# Editing a minibinder against a PTS EIIB domain

The starting design was an 82-residue minibinder set against a PTS EIIB type-2 domain-containing protein from the Terrabacteria group. All structures and outcomes here were computed, not measured.

Target sequence: MKKPKIQTVCGYGCGSSLMLRMNVETIAKQHNVEIEAFCGDVATCCANDCDVIFISKELAQRIEGRAKVPIVVFNNFMNKQEVEEKTLTYFETLK

Starting binder: SSLSDKEIVDIQYKHIKLMIEAVFETIEERPSEKSEEFRRELRKLAKELKEAKARPPDEETIEELKRLHRKVGELFKRVMAQ

Computed backbone of the complex, before any changes:
């Protein structure tokens, strides 16, 4: 399995992107998946090198025409069940 | 198309509120000698959020909400680090 580089983008500040990133890192560790994760900003995220953008639904439209990689859209980036389900679904696409 | 200041503030408010709720849940899942200190800090941030939302939705308010966004994220890190 390729080690994915995951960019998290979910607010007009870095706090929520960090919280999402930490939750994704926890899920990856629990499932023995190696990842690289980092926080991005909605204004610049599409220029950053990554394999996938994890983004809140409120911001997804800002980037959907500009993104050069897949995006995973979260309805509630703080809901642990949604984050786990969508993160694991993404990991399955890597197999 | 660009978002208005009002639209940005509304998104910031929603996101910070979700973050505060998640931090509260995490504090309660991880009881410690610091729990009351964390609750006090979180209540202060929740009050600052309400005050910021009551302001005109302008660039100054957006910058204040970015600061609040960062402060809530930092509190979360401290709760997780204990």
């Amino acid at each position: 399995m390729k080690k994915p580089k995951i960019q998290t983008v979910c607010g007009y500040g870095c706090g929520s992107s960090l919280m999402l990133r930490m939750n994704v890192e926890t899920i990856a560790k629990q499932h023995n998946v190696e990842i690289e994760a980092f926080c991005g900003d909605v204004a610049t995220c599409c220029a950053n090198d990554c394999d996938v953008i994890f983004i809140s639904k409120e911001l997804a439209q800002r980037i959907e025409g500009r993104a050069k990689v897949p995006i995973v859209v979260f309805n509630n980036f703080m809901n642990k069940q949604e984050v786990e389900e969508k993160t694991l679904t993404y990991f399955e696409t890597l197999k | 198309s660009s978002l208005s200041d009002k639209e940005i503030v509304d998104i910031q408010y929603k996101h910070i509120k979700l973050m505060i709720e998640a931090v509260f849940e995490t504090i309660e899942e991880r009881p410690s000698e610091k729990s009351e200190e964390f609750r006090r800090e979180l209540r202060k941030l929740a009050k600052e959020l309400k005050e910021a939302k009551a302001r005109p939705p302008d660039e100054e308010t957006i910058e204040e909400l970015k600061r609040l966004h960062r402060k809530v994220g930092e509190l979360f890190k401290r709760v997780m680090a204990q």

The binder's first and third helices met the target's Cys10–Ser16 stretch, where a loop runs into a helix. Binder Ile8, Ile11, Gln12 and Lys66 gathered around target Tyr12, while binder Lys14 and His15 engaged target Glu58. Farther along, binder Ala22 lay against target Met78, and binder Phe76 against target Met19 and Met22.

Each design was made from the running best, and its edits were carried forward only if it improved on it. Below, residues belong to the binder unless marked as the target's.

## The two contact helices

With p.Ile11Lys and p.Lys77Ile, the binder was predicted to bind worse. Ile11 had rested against target Tyr12, Glu58 and Leu59, whereas lysine only grazed the tyrosine, and Lys14 lost its salt bridge to target Glu58. Ile77 preserved the contacts with target Leu18 and Met22, so position 11 looked the likelier cause, though the pairing left this open.

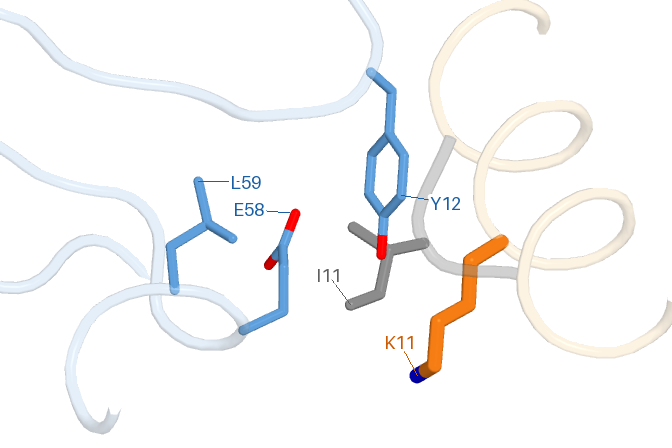
The p.Ile11Lys edit near target Tyr12, Glu58 and Leu59, with the old side chain gray, the new one orange and target residues blue. These views use one predicted model apiece and draw its polar contacts as dashes; the description keeps to bonds found in a majority of the models.

Our model estimated that p.Phe76Tyr boosted binding. The ring still lay against target Met19 and Met22, and its added hydroxyl formed a hydrogen bond with target Asn23. Gaining a polar partner without giving up packing probably explained the improvement. This design became the running best.

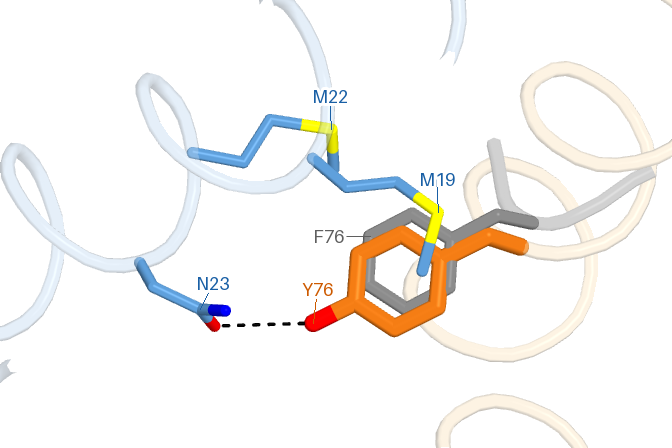
The p.Phe76Tyr edit beside target Met19, Met22 and Asn23.

On the next prediction, p.Leu18Gly with p.Tyr76Phe made binding much weaker. Reverting position 76 removed the bond to target Asn23. Glycine gave up leucine's contact with target Asn76, and His15 stopped packing against target Glu58 and Phe77. Glycine also tends to destabilize helices, which may have added to the cost.

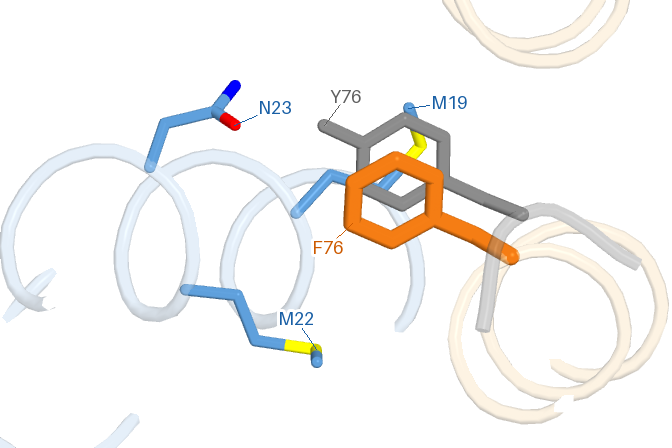
The p.Tyr76Phe edit beside target Met19, Met22 and Asn23.

The design carrying p.Leu18Ala and p.Gly73Ile was dropped, with far worse predicted binding. Ala18 touched target Met78 instead of Asn76, while Ile73 pressed against target Gly15 and Met19, which glycine had only brushed. Ile11 and His15 both lost packing, suggesting that one or both edits had shifted how the helices sat.

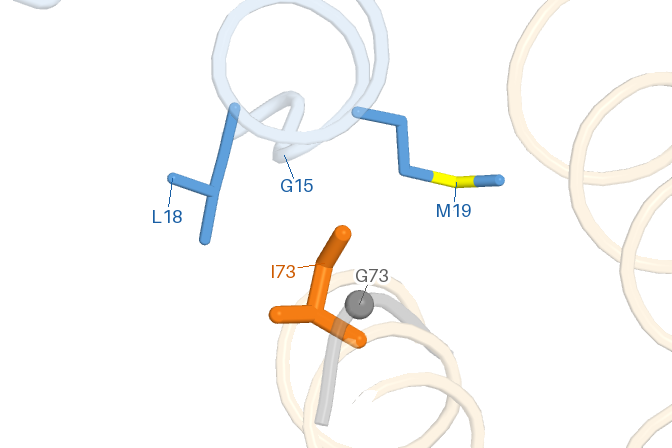
The p.Gly73Ile edit near target Gly15, Leu18 and Met19.

The computed affinity of p.Lys66Leu with p.Tyr76Leu came out far behind the running best. Lys66 had lain against target Tyr12, and leucine at 76 lacked both the ring and the hydroxyl of tyrosine. The model could not place this binder reliably, so its new contacts were unknown.

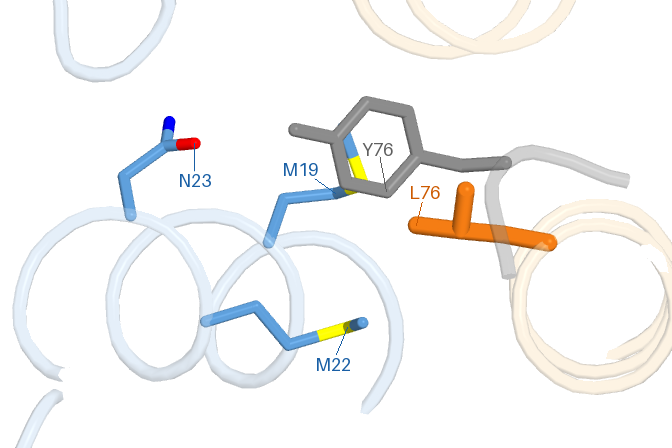
The p.Tyr76Leu edit with target Met19, Met22 and Asn23.

## Around target Glu58, and the end of binder helix 3

Once p.His15Tyr was in the sequence, predicted affinity was lower. Tyrosine retained the hydrogen bond to target Glu58 and also reached target Ser56, but Leu18 lost contact with target Asn76, and Lys66 with target Tyr12. The larger ring seemingly fitted at the expense of packing elsewhere.

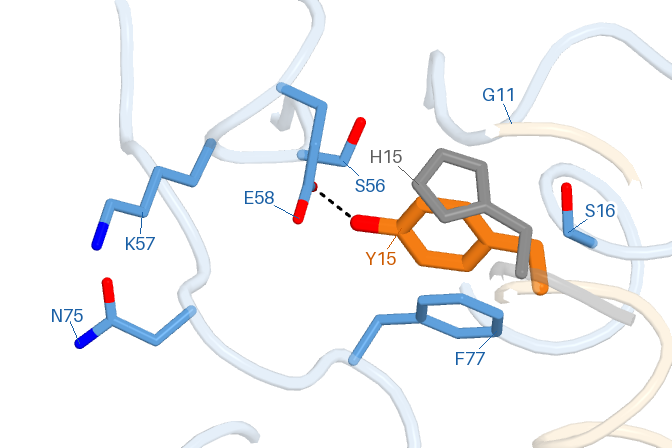
The p.His15Tyr edit among target Gly11, Ser56, Glu58 and Phe77.

For the p.Ile11Arg variant, the modelled interface bound worse. Arginine hardly reached target Tyr12 and gave up isoleucine's contact with target Glu58, and the Lys14 salt bridge disappeared again. Despite the nearby acid, this position appeared to suit a compact hydrophobic side chain better than a long, positive one.

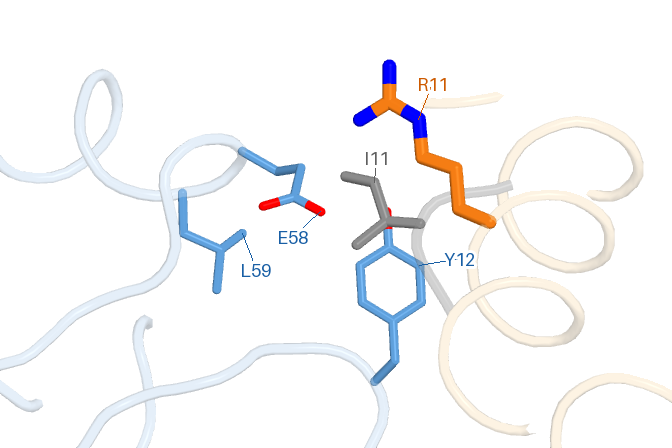
The p.Ile11Arg edit near target Tyr12, Glu58 and Leu59.

Our model estimated that p.Val79Ile left binding about the same. Neither side chain made lasting contact with the target, so the extra carbon presumably had little to act on. Val79 stayed.

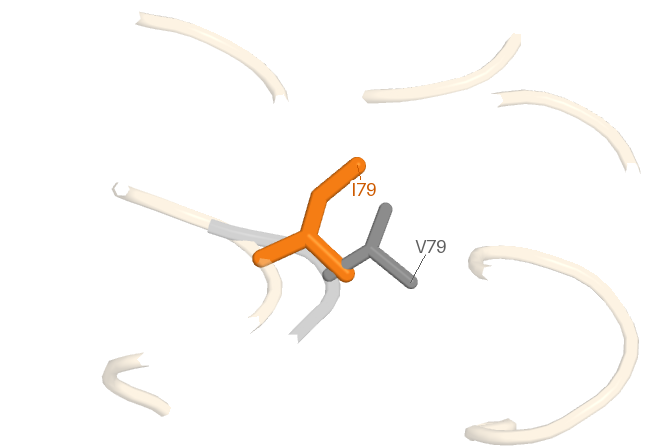
The p.Val79Ile edit, with no target residue close enough to draw.

## The target's Cys10–Ser16 stretch and nearby methionines

Together, p.Gln12Leu and p.His69Asn made predicted binding much stronger. Leu12 gave up a hydrogen bond to the backbone of target Tyr12 but still packed against that residue. His69 had bonded to the backbone of target Ser16; Asn69 bonded to the backbone of target Gly15 and Ser16, and to the serine's side chain. A small amide suits the start of a helix, where backbone NH groups lack partners, although neither edit was tested alone. Both joined Tyr76 in the running best.

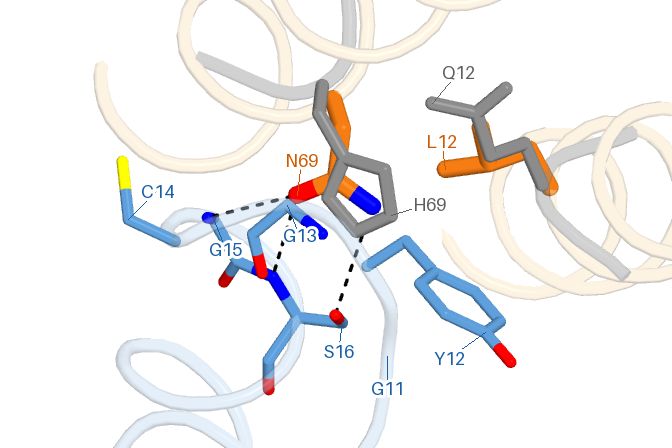
The p.Gln12Leu and p.His69Asn edits along target Gly11 through Ser16.

The p.Met19Gly variant was set aside, as it was expected to bind worse. The binder's methionine had spanned target Gly15, Ser16, Met19, Phe77 and Met78, while glycine barely reached target Met19. Contacts around Ile11 and His15 rearranged, but apparently could not make up for the vacated space.

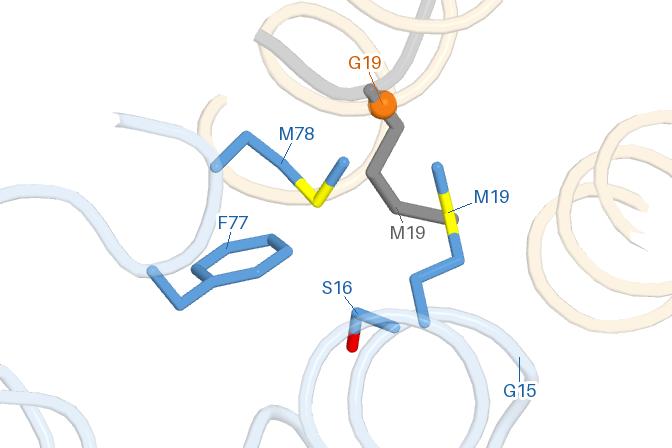
The p.Met19Gly edit facing target Gly15, Ser16, Met19, Phe77 and Met78.

Set against the running best, p.Asn69Ser with p.Met80Lys came out behind in predicted affinity. Serine, probably too short, made none of asparagine's hydrogen bonds to target Gly15 and Ser16. Lys80 still touched target Met22, though placing a charge beside that nonpolar side chain may also have mattered.

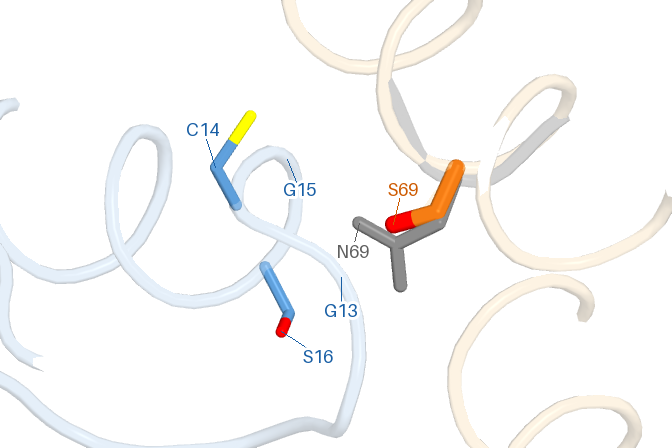
The p.Asn69Ser edit beside target Gly13 through Ser16.

With p.Ala22Trp in place, computed affinity was far lower. Alanine had touched only target Met78; tryptophan also reached target Met19, Asn23 and Lys80, and Glu25 gained a salt bridge to that lysine. However, His15 lost its hydrogen bond to target Glu58. The bulky ring may have gained local contacts by levering the helix out of position.

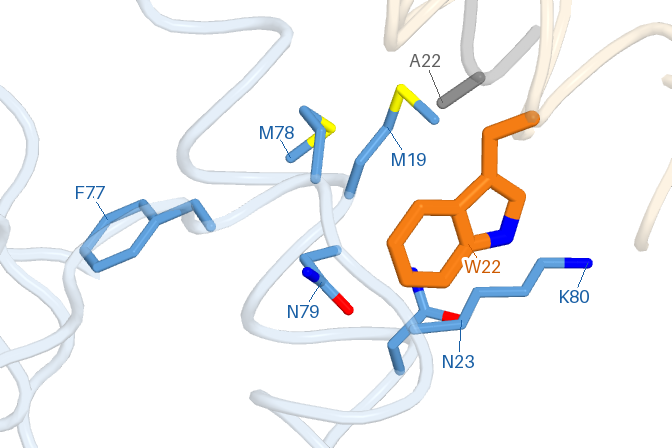
The p.Ala22Trp edit among target Met19, Asn23, Met78 and Lys80.

For p.Lys66Leu alone, the interface was predicted to bind far worse. Leucine lay against target Tyr12 as lysine had, so the contacts did not explain the loss. The result did suggest that this edit had contributed to the earlier decline alongside p.Tyr76Leu.

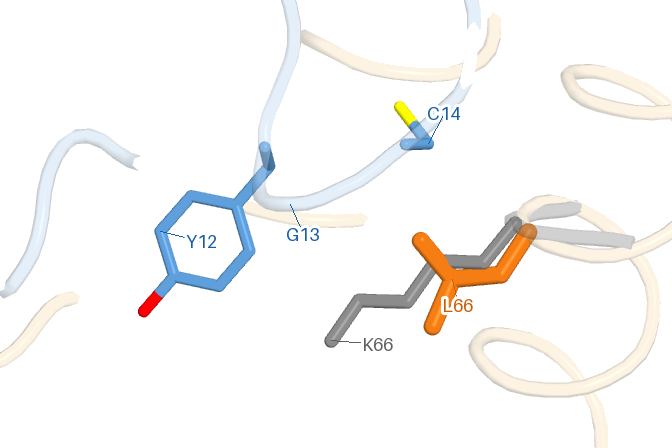
The p.Lys66Leu edit near target Tyr12, Gly13 and Cys14.

Our model estimated that p.Ile8Tyr with p.Ile11Tyr greatly diminished binding. Tyr8 stayed against target Tyr12, but Tyr11 and Leu3 lost touch with it, and His15 lost its bond to the backbone of target Cys10. The added rings plausibly crowded a region that had accommodated isoleucines.

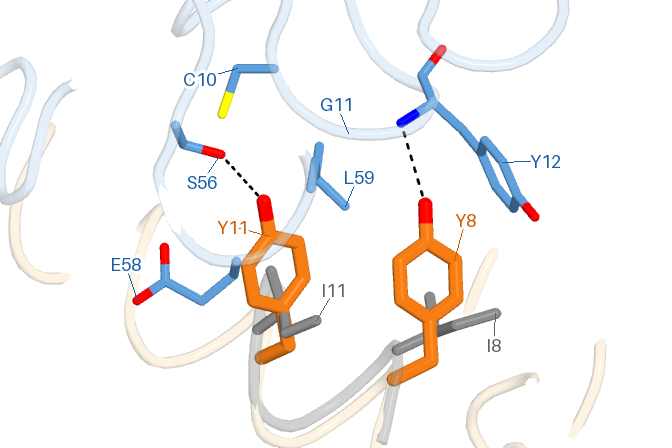
The p.Ile8Tyr and p.Ile11Tyr edits near target Cys10, Tyr12, Glu58 and Leu59.

In the prediction for p.His15Asp with p.Asn69Arg, binding was much weaker. Asp15 bonded to target Ser16 in place of target Cys10 and Glu58, while Arg69 bonded to the backbone of target Gly11 and Tyr12 instead of Gly15 and Ser16. Ile11 and Leu12 both came away from target Tyr12. The new hydrogen bonds seemed a poor substitute for the old arrangement.

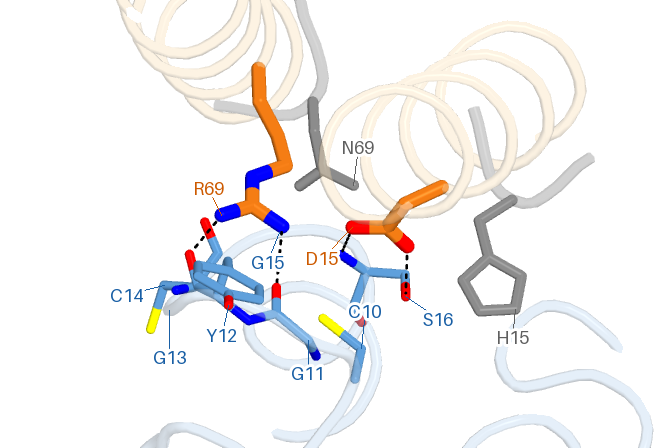
The p.His15Asp and p.Asn69Arg edits along target Cys10 through Ser16.

## Target Lys80, Met78 and Ser16

The p.Glu29Gln variant brought no clear predicted gain or loss. A salt bridge to target Lys80 became a hydrogen bond, suggesting that a neutral polar partner served about as well as a charged one. Glu29 stayed.

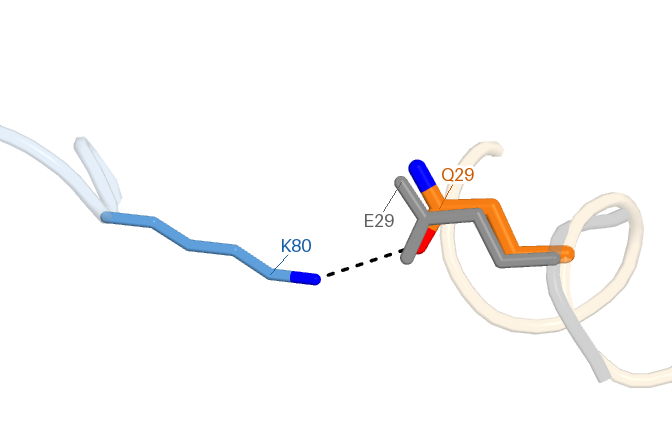
The p.Glu29Gln edit beside target Lys80.

The modelled affinity of p.Ala22Ser with p.Asn69Gln fell far behind the running best. Ser22 still touched target Met78. Gln69 retained the bonds to target Ser16 but not to Gly15, and Arg70 lost contact with target Cys14. The longer amide, the hydroxyl beside a methionine, or both could have been responsible.

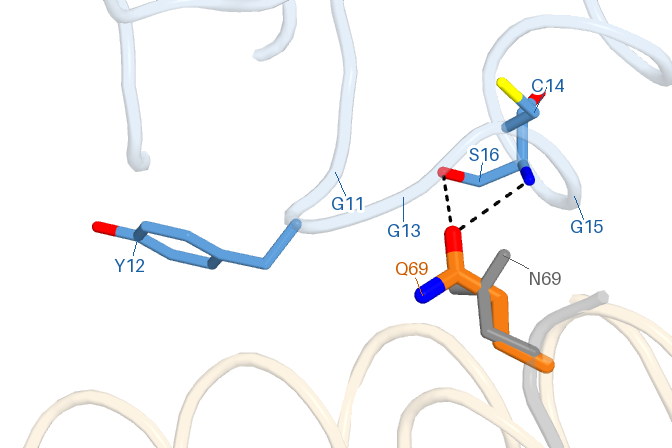
The p.Asn69Gln edit along target Gly11 through Ser16.

Once p.Ala22Leu was introduced, expected affinity was far lower. No dependable bound structure emerged to compare with alanine's contact on target Met78. Taken with the tryptophan result, this suggested that position 22 had little spare room.

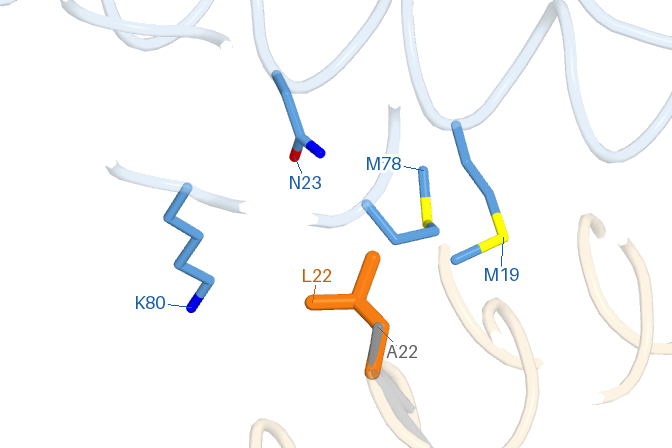
The p.Ala22Leu variant laid onto the earlier design's pose, near target Met19, Asn23, Met78 and Lys80.

For p.Ala22Tyr with p.Asn69Lys, predicted binding was far worse, and the binder's placement was again uncertain. Crowding near target Met78 and loss of the amide that bonded to target Gly15 and Ser16 were both plausible causes, but could not be separated.

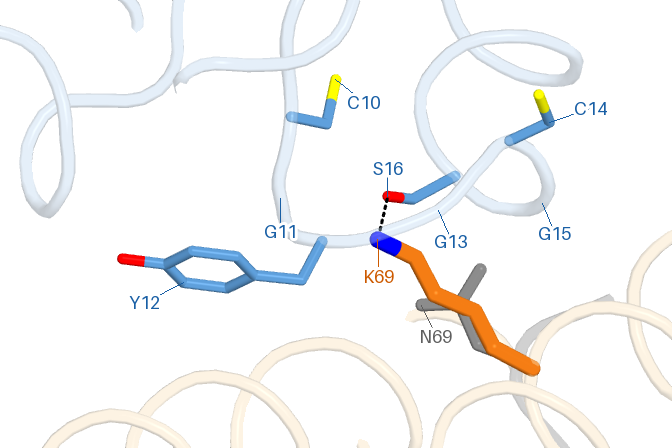
The p.Asn69Lys edit with target Cys10 through Ser16.

## The whole interface

The best design overall carried p.Gln12Leu, p.His69Asn and p.Phe76Tyr. It was predicted to bind far better than the start, with a confidently modelled interface.

Final binder: SSLSDKEIVDILYKHIKLMIEAVFETIEERPSEKSEEFRRELRKLAKELKEAKARPPDEETIEELKRLNRKVGELYKRVMAQ

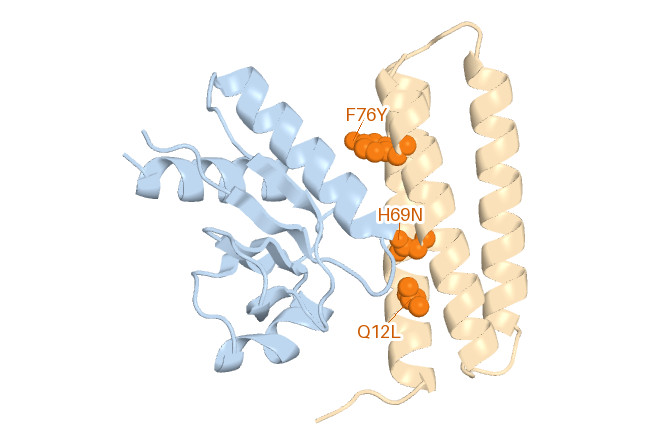
The final complex, with the target pale blue, the binder pale orange and side chains that differ from the start as orange spheres.

The predictions favored aliphatic side chains at binder positions 8, 11 and 12 around target Tyr12, together with Lys66, whose advantage over leucine remained unexplained. They favored Asn69 against target Gly15 and Ser16, although that position was only ever edited alongside another. Lys14 and His15 held target Glu58, Leu18 and Met19 covered the target's Asn76–Met78 loop, and a small Ala22 fitted beside them. Tyr76 supplied a ring for the target's methionines and a hydroxyl for its Asn23.

Conservative edits at binder positions 29 and 79 made little predicted difference. The predictions disfavored positive charge at 11, tyrosines at 8 and 11 together, tyrosine at 15 and bulk at 22, as well as designs that shortened 18 or 19 or replaced Asn69. Above all, they favored side chains that fitted their site while leaving the surrounding packing and hydrogen bonds largely intact.